The binder covered a mixed surface on its target, a Gammaproteobacterial protein containing a regulator of ribonuclease activity B domain. That surface took in an exposed strand edge, the helix beside it, and a sheet face and nearby loops rich in acidic side chains. All structures and outcomes here were computed, so statements about binding are predictions and none was measured in an assay.

Target sequence: MNFPNDIDGDVMRSLEENGFDFDNETQVEFNIDFKHWPLTDNEKEAIQKLYPNCELIEPEEADINNGDLFGYVQFYVLSKVDHDFIVNTQNSVTNQMKQYGGWCDSWAVGLGHA

Starting binder, 66 residues: MEVRRVFFKVGRDGPPVEAEIDLDDGSATISLRIISDRTRRGLREALRRALQRARVAARRELAALR

Co-folded model of the target and the binder:
């Protein structure tokens, strides 16, 4: 496959090199970081309404000990890994989360055996 | 019992990172790798965030083996 020359394309090229099947749908993970933490109760409620399947993940002791006091919000979308989908989703989530000081920081997929 | 790989794109000035999660008898070993050196500095923060996310993934994989 021929992926665009950007960071998302780099990930997709690495997935292809590891035998990832782009024709199958998979749970695509998206992560939202914020300029502040913890989130207020109103922010949590609003975000959970927008992403009902999301998880709010608190920093662990190891993260806090490394000066990382921020958690994040994580949700999944069942989809093929397609560059347009990935970019559009990251942009859409960032636009929605901007009002809460948030942005879509990363996406991820898992691989079993190649 | 199986090696699981998780691929991350970390957009916070860091390079994209692969996490390899090796599951063995109730424990997980996490290895992080830089997929490309496209971005500028921020490597330390990118690895920190990737490790945080990989630990969550590892806990889920371990729980699923039960």
């Amino acid at each position: 496959m021929n992926f665009p020359n950007d960071i998302d394309g780099d990930v997709m090229r690495s997935l292809e090199e590891n035998g990832f099947d782009f024709d199958n749908e998979t749970q695509v993970e998206f992560n939202i970081d914020f300029k502040h933490w913890p989130l207020t109760d109103n922010e949590k409620e609003a975000i959970q309404k927008l992403y009902p399947n999301c998880e709010l993940i608190e920093p662990e002791e190891a993260d806090i000990n490394n000066g990382d006091l921020f958690g994040y919000v994580q949700f999944y979308v069942l989809s093929k890994v397609d560059h347009d989908f990935i970019v559009n989703t990251q942009n859409s989530v960032t636009n929605q989360m901007k009002q809460y000081g948030g942005w879509c920081d990363s996406w991820a997929v898992g691989l079993g055996h190649a | 019992m199986e090696v699981r790989r998780v691929f991350f794109k970390v957009g916070r000035d860091g390079p994209p990172v692969e996490a390899e999660i090796d599951l063995d008898d109730g424990s997980a070993t996490i290895s992080l790798r830089i997929i490309s050196d496209r971005t500028r500095r921020g490597l330390r923060e990118a690895l920190r965030r990737a490790l945080q996310r990989a630990r969550v993934a590892a806990r889920r994989e371990l729980a699923a083996l039960r």

In the starting model, the binder's first strand and the following loop paired with the target's D105–V109 strand through backbone hydrogen bonds. Binder residues F7, P16 and I35 lay against the target helix carrying I7, V11, S14 and L15. The binder's own helix presented a row of arginines to target D33, E55, E60, D63 and D105. Each mutant was compared with the parent, meaning the best design up to that point, and substitutions always refer to the binder.

E2I+F8Y outperformed the starting design in silico. Both positions lay in the binder's first strand. Position 2 made no lasting target contact as glutamate or isoleucine, and Y8 rested against target A108 as F8 had, while binder V10 gained contact with target S106. Isoleucine favors strand structure, and losing a carboxylate may suit an acidic target, but this mutant could not separate the substitutions. It became the parent.

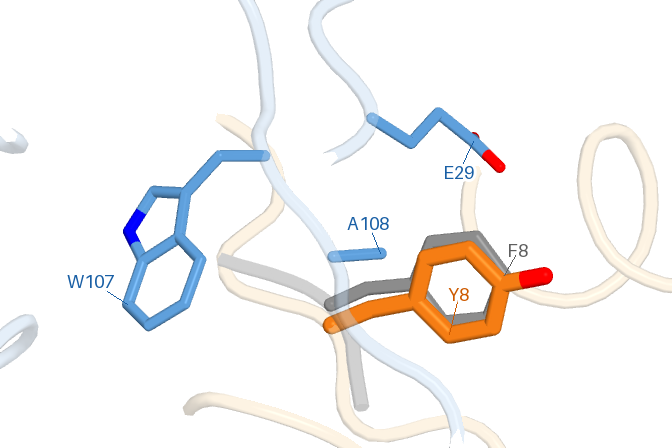
F8Y near target E29, W107 and A108, with the old side chain in gray, the new one in orange and target residues in blue. Throughout, dashed lines are the polar contacts of just the one model drawn; the text follows the consensus of the predictions, so the two can differ.

P16M gave a large predicted loss. The loop proline had nestled against target I7 and V11, whereas the mutant could not be placed on the target with confidence, leaving no new contacts to interpret. Methionine is also nonpolar, so the proline's compact shape or its restraint of the backbone may have mattered.

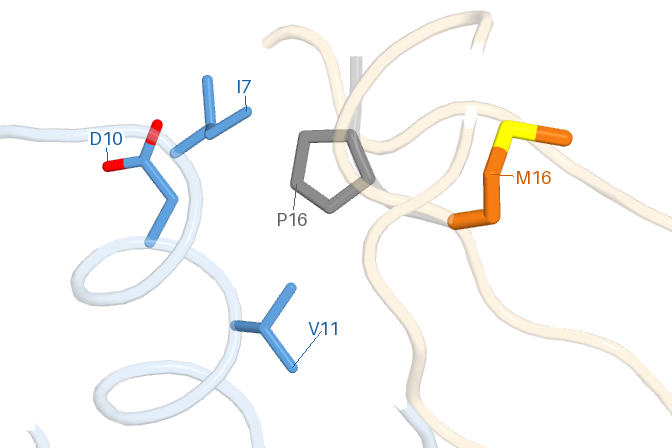
P16M with target I7, D10 and V11.

G14L produced a predicted gain. This loop position only grazed target I7, whether as glycine or leucine. Elsewhere, binder R55 settled against target E60, while binder R49 and Q52 lost close packing with target D105 and D63, respectively. These shifts did not clearly explain the gain, though replacing glycine might have reduced the loop's flexibility. The mutant became the parent, now carrying E2I+F8Y+G14L.

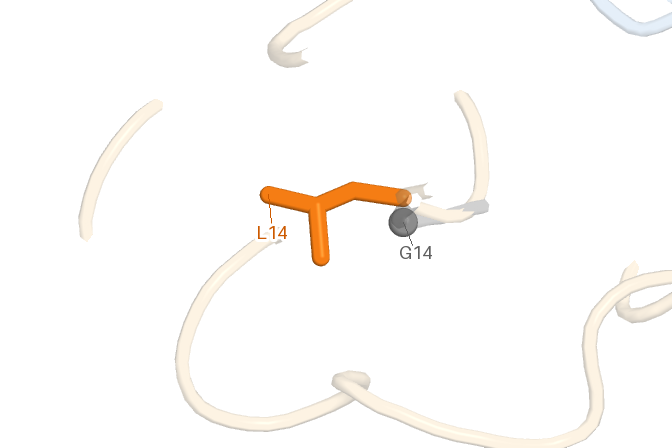
G14L, with no target residue near enough to be drawn.

D24E left predicted binding about where it was. Neither residue at this position in the binder's second strand engaged the target, and the substitution kept the charge while adding only a methylene group. The parent was retained.

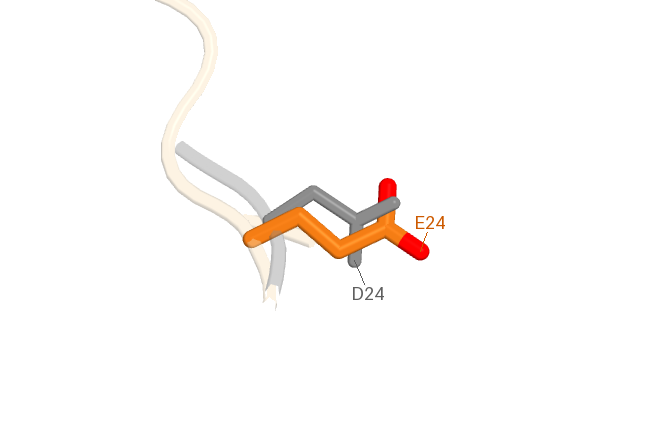
D24E, with no target residue within drawing range.

R4T+R53A underperformed the parent in silico. In the first strand, R4 had leaned on target H113, while T4 only brushed target L111. In the helix, R53 had formed salt bridges with target D33 and D105, hydrogen-bonded to S106 and lain against N31 and Y72. Alanine kept just a faint touch on Y72.

Binder G11 also lost its backbone hydrogen bond to target D105, and binder Q52 shifted from target Y72 to D63. Removal of the arginine's polar network was a plausible cause of the loss, but a contribution from R4T could not be excluded.

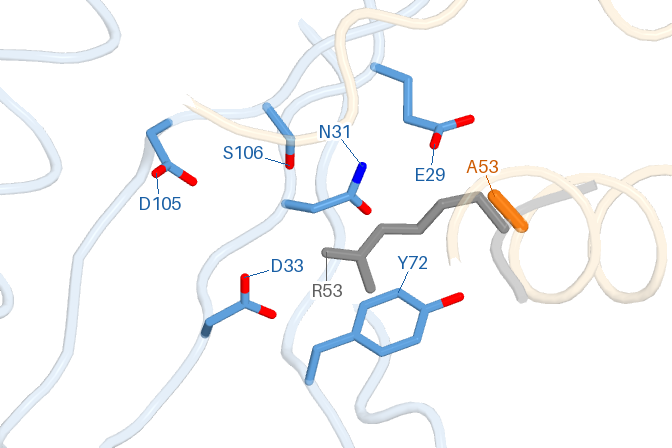
R53A with target N31, D33, Y72, D105 and S106.

V56W was neutral in silico. The helix valine had contacted target I57, and tryptophan kept that contact, extended to E55 and hydrogen-bonded to Q74. However, binder R60 lost its salt bridge to target E55, and contacts also shifted around binder R38 and Q52. The larger ring may have traded one interaction for another, and it was not kept.

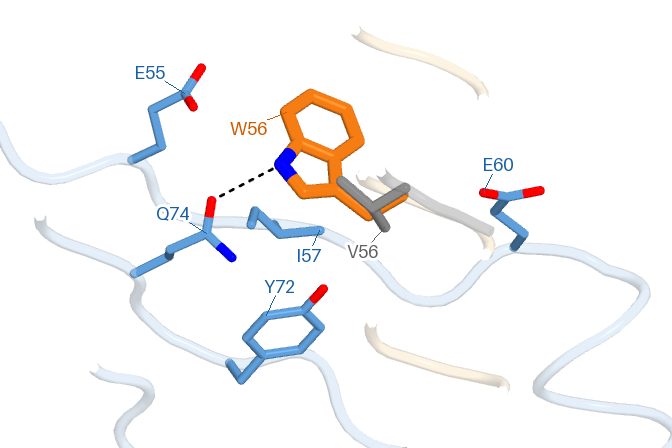
V56W with target E55, I57, Y72 and Q74.

S27E+R41A made no appreciable predicted difference. Position 27 lay in the binder's third strand and position 41 in a loop, and neither held a stable target contact before or after. Together the substitutions made the binder more negative, which this acidic target appeared to tolerate away from the interface.

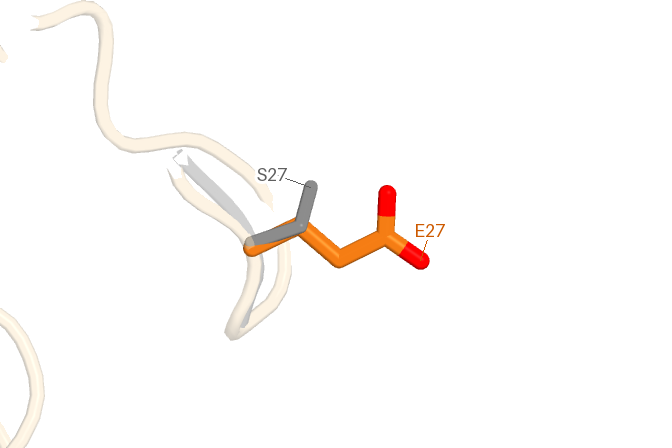
S27E, with no target residue close enough to appear.

R59H performed like the parent in silico. The salt bridge from this helix position to target E60 became a hydrogen bond, and binder R38 gained a hydrogen bond to the backbone of target D6. Histidine is shorter than arginine and mostly uncharged at neutral pH, so a full positive charge seemed unnecessary here.

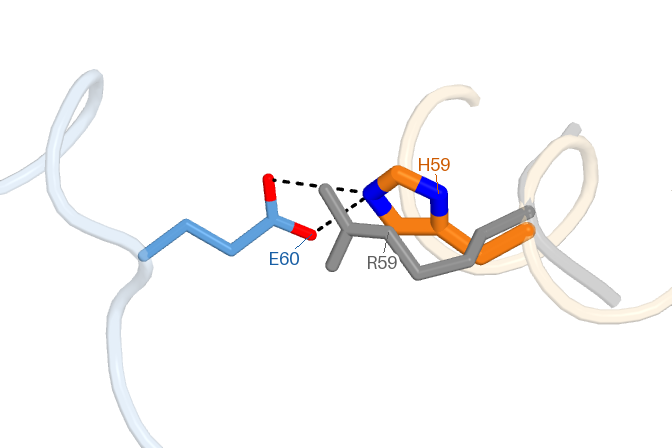
R59H with target E60.

Q52R brought neither a predicted gain nor a loss. Glutamine had rested on target Y72 from the binder's helix. Arginine kept that contact, lay along target D63 in a salt bridge and hydrogen-bonded to the backbone of F70, while binder R55 lost its packing against target E60. The cost of ordering a long, charged side chain and stripping away its water may have offset the new bonds. The parent stayed unchanged.

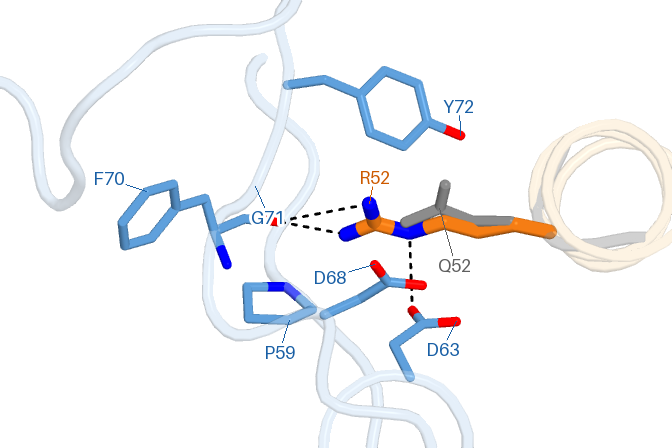
Q52R with target D63, D68, F70 and Y72.

R5K matched the parent in silico. In the first strand, lysine preserved the hydrogen bond to target N18 and the backbone pairing with L111. It gave up the arginine's packing against L111, and binder R55 again eased away from target E60. The retained hydrogen bonds were apparently enough at this position.

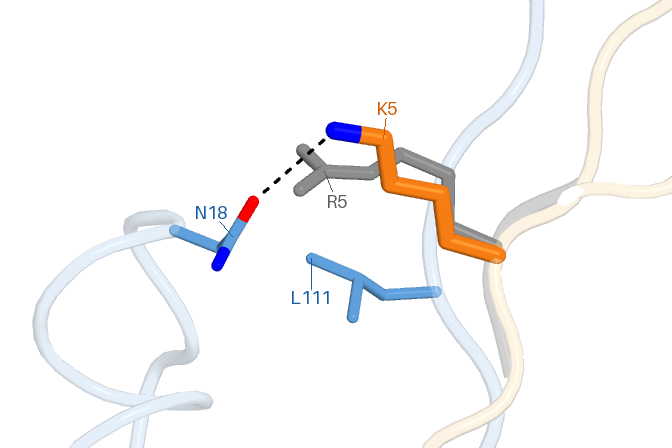
R5K with target N18 and L111.

F7Q resulted in a predicted loss. From the first strand, phenylalanine had fitted among target S14, L15, N18 and L111. Glutamine kept the backbone hydrogen bond to target V109, still touched S14, L15 and L111, and added a hydrogen bond to S14. It lost contact with N18, and binder R55 lost its packing with target E60. A polar amide was probably a poor replacement for a broad nonpolar ring beside the target's leucines, even with the extra bond.

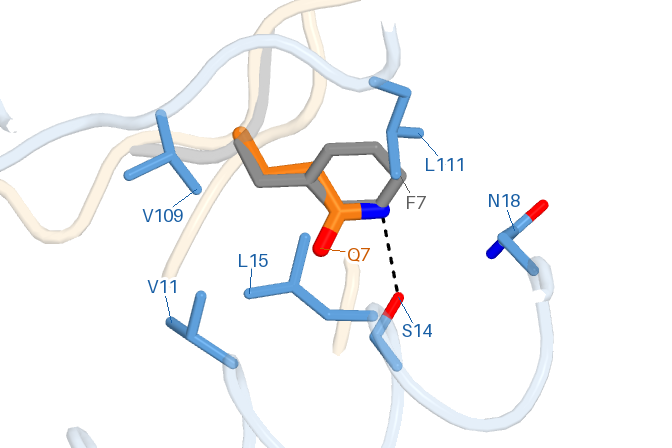
F7Q with target S14, L15, N18, V109 and L111.

R59N left the prediction essentially unchanged. Like histidine, asparagine replaced the salt bridge to target E60 with a hydrogen bond, and binder R38 again reached the backbone of target D6. This supported the inference that a neutral polar side chain was sufficient at this helix position.

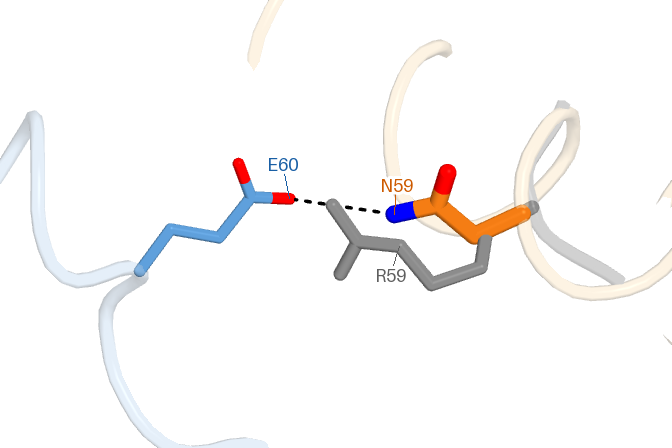
R59N with target E60.

Y8F+R44E came out level with the parent in silico. The restored phenylalanine sat against target A108 just as tyrosine had. Position 44, in the binder's helix, had no persistent target contact with either charge. Neither the tyrosine hydroxyl nor this arginine appeared necessary, although opposing effects could have canceled.

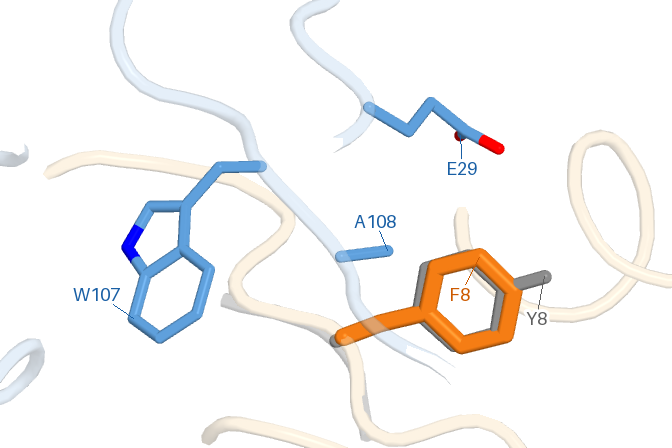
Y8F with target E29, W107 and A108.

P16E underperformed the parent by a wide margin in silico. Glutamate kept contact with target V11 and hydrogen-bonded to S14, but it lost the proline's contact with I7 and brought a negative charge close to target D10. Binder K9 also lost its salt bridge to target D8, and binder R55 its packing against target E60. Repulsion may have contributed, but uncharged methionine had also fared very poorly, so loss of the proline itself was the likelier common cause.

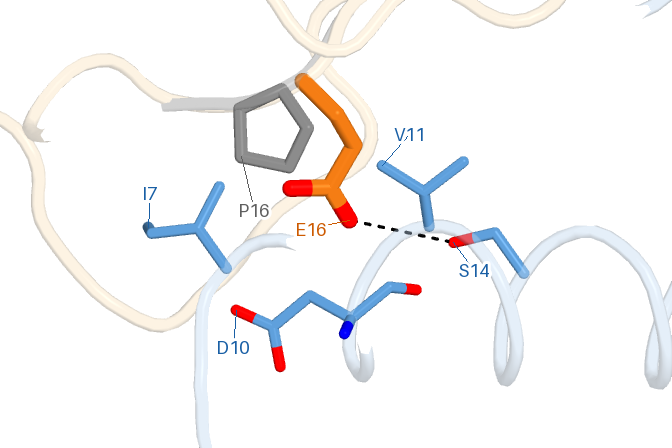
P16E with target I7, D10, V11 and S14.

R4V+R38D yielded no clear predicted change. V4 lost the arginine's contact with target H113 and only skimmed L111. The loop residue R38 had lain across target N5, D6 and I7, hydrogen-bonded to N5 and formed a salt bridge with D10. Aspartate kept none of this, and binder S36 also let go of target D10.

The contacts did not readily explain such tolerance. R38 had sat near the like-charged target R13, which may have reduced its net value, or R4V may have compensated. The mutant was not carried forward.

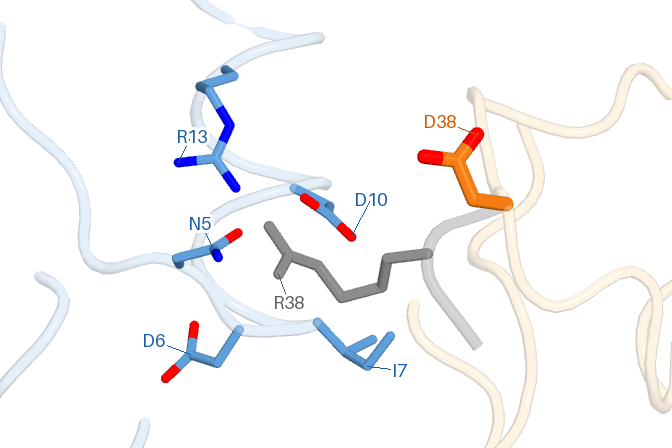
R38D with target N5, D6, I7, D10 and R13.

R4S+P16I led to a large predicted loss. S4 hydrogen-bonded to target H113, and I16 kept the proline's contacts with target I7 and V11 while also touching D10. Binder I2 gained contact with target H113, and binder V3 paired its backbone with target A114. The contacts therefore offered little explanation. The result fitted the earlier losses at position 16 and a need for proline's backbone geometry, although R4S was not tested separately.

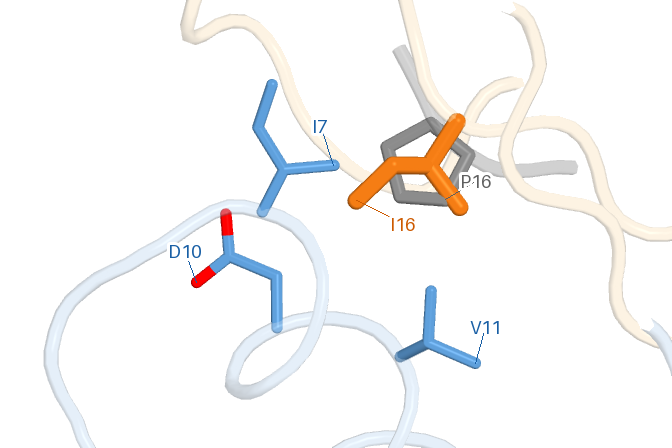
P16I with target I7, D10 and V11.

Y8F alone was neutral in silico. Either ring lay against target A108, and binder Q52 regained contact with target D63. The hydroxyl thus appeared dispensable in this parent. That pointed indirectly to E2I as the source of the first mutant's gain, but E2I was never tested alone and G14L had since been added. Tyrosine remained in the parent.

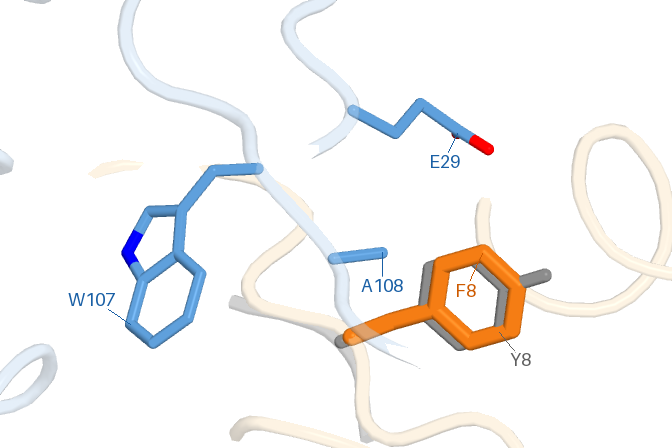
Y8F on its own, with target E29, W107 and A108.

K9N+R12M fell far below the parent in silico. In the first strand, K9 had stretched along target I7 and W107, formed a salt bridge with D8 and hydrogen-bonded to Q90. The shorter asparagine kept the backbone pairing and side-chain contact with W107, but lost I7 and Q90 and offered D8 only a hydrogen bond. Loop position 12 scarcely reached target I7 as arginine or methionine.

Binder Q52 gained contact with target D63, while binder R55 lost packing with target E60. The lysine's lost reach and charge seemed the likeliest explanation, but the substitutions were made together and each removed a positive charge.

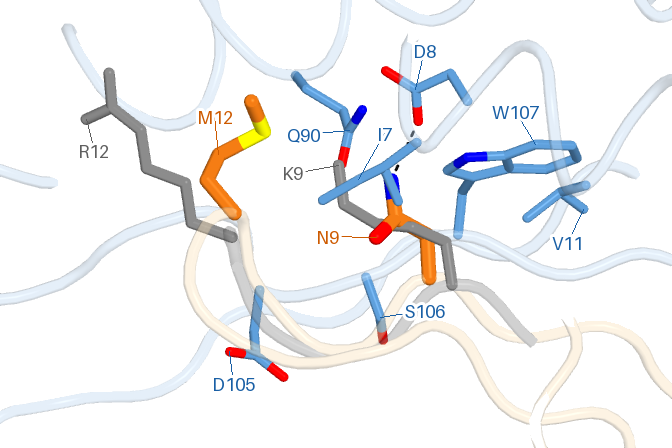
K9N+R12M with target I7, D8, Q90 and W107.

The best design overall carried E2I+F8Y+G14L. It far outperformed the starting binder in silico, and its interface was modelled with confidence.

Final binder: MIVRRVFYKVGRDLPPVEAEIDLDDGSATISLRIISDRTRRGLREALRRALQRARVAARRELAALR

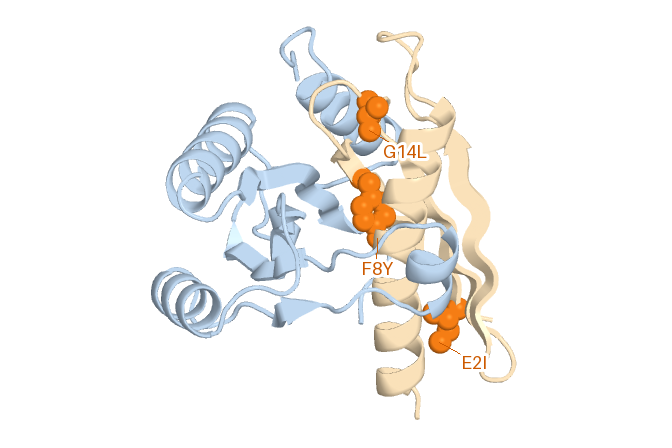
The whole final complex, with the target in pale blue, the binder in pale orange and side chains that differ from the start as orange spheres.

Taken together, the predictions favored a binder that paired its backbone with the target's strand edge, through binder R5, F7, K9 and G11 facing target L111, V109, W107 and D105, respectively. They favored a large nonpolar ring at binder position 7 beside target L15 and L111, and proline at position 16 against target I7 and V11. With less certainty, since the evidence came from double mutants, they favored long basic side chains at position 9, reaching target D8 and Q90, and at position 53, bridging target D33 and D105.

Binder position 5 accepted arginine or lysine, position 8 either phenylalanine or tyrosine, and position 59 a charged or neutral hydrogen-bonding partner for target E60. Extra contacts from positions 52 and 56 brought no predicted benefit, whereas the gains came with little change in direct contact at the substituted sites, including leucine in place of glycine at position 14. The changes to avoid, on these predictions, were replacing P16, putting a polar amide at position 7 and, more tentatively, shortening and neutralizing K9 or R53.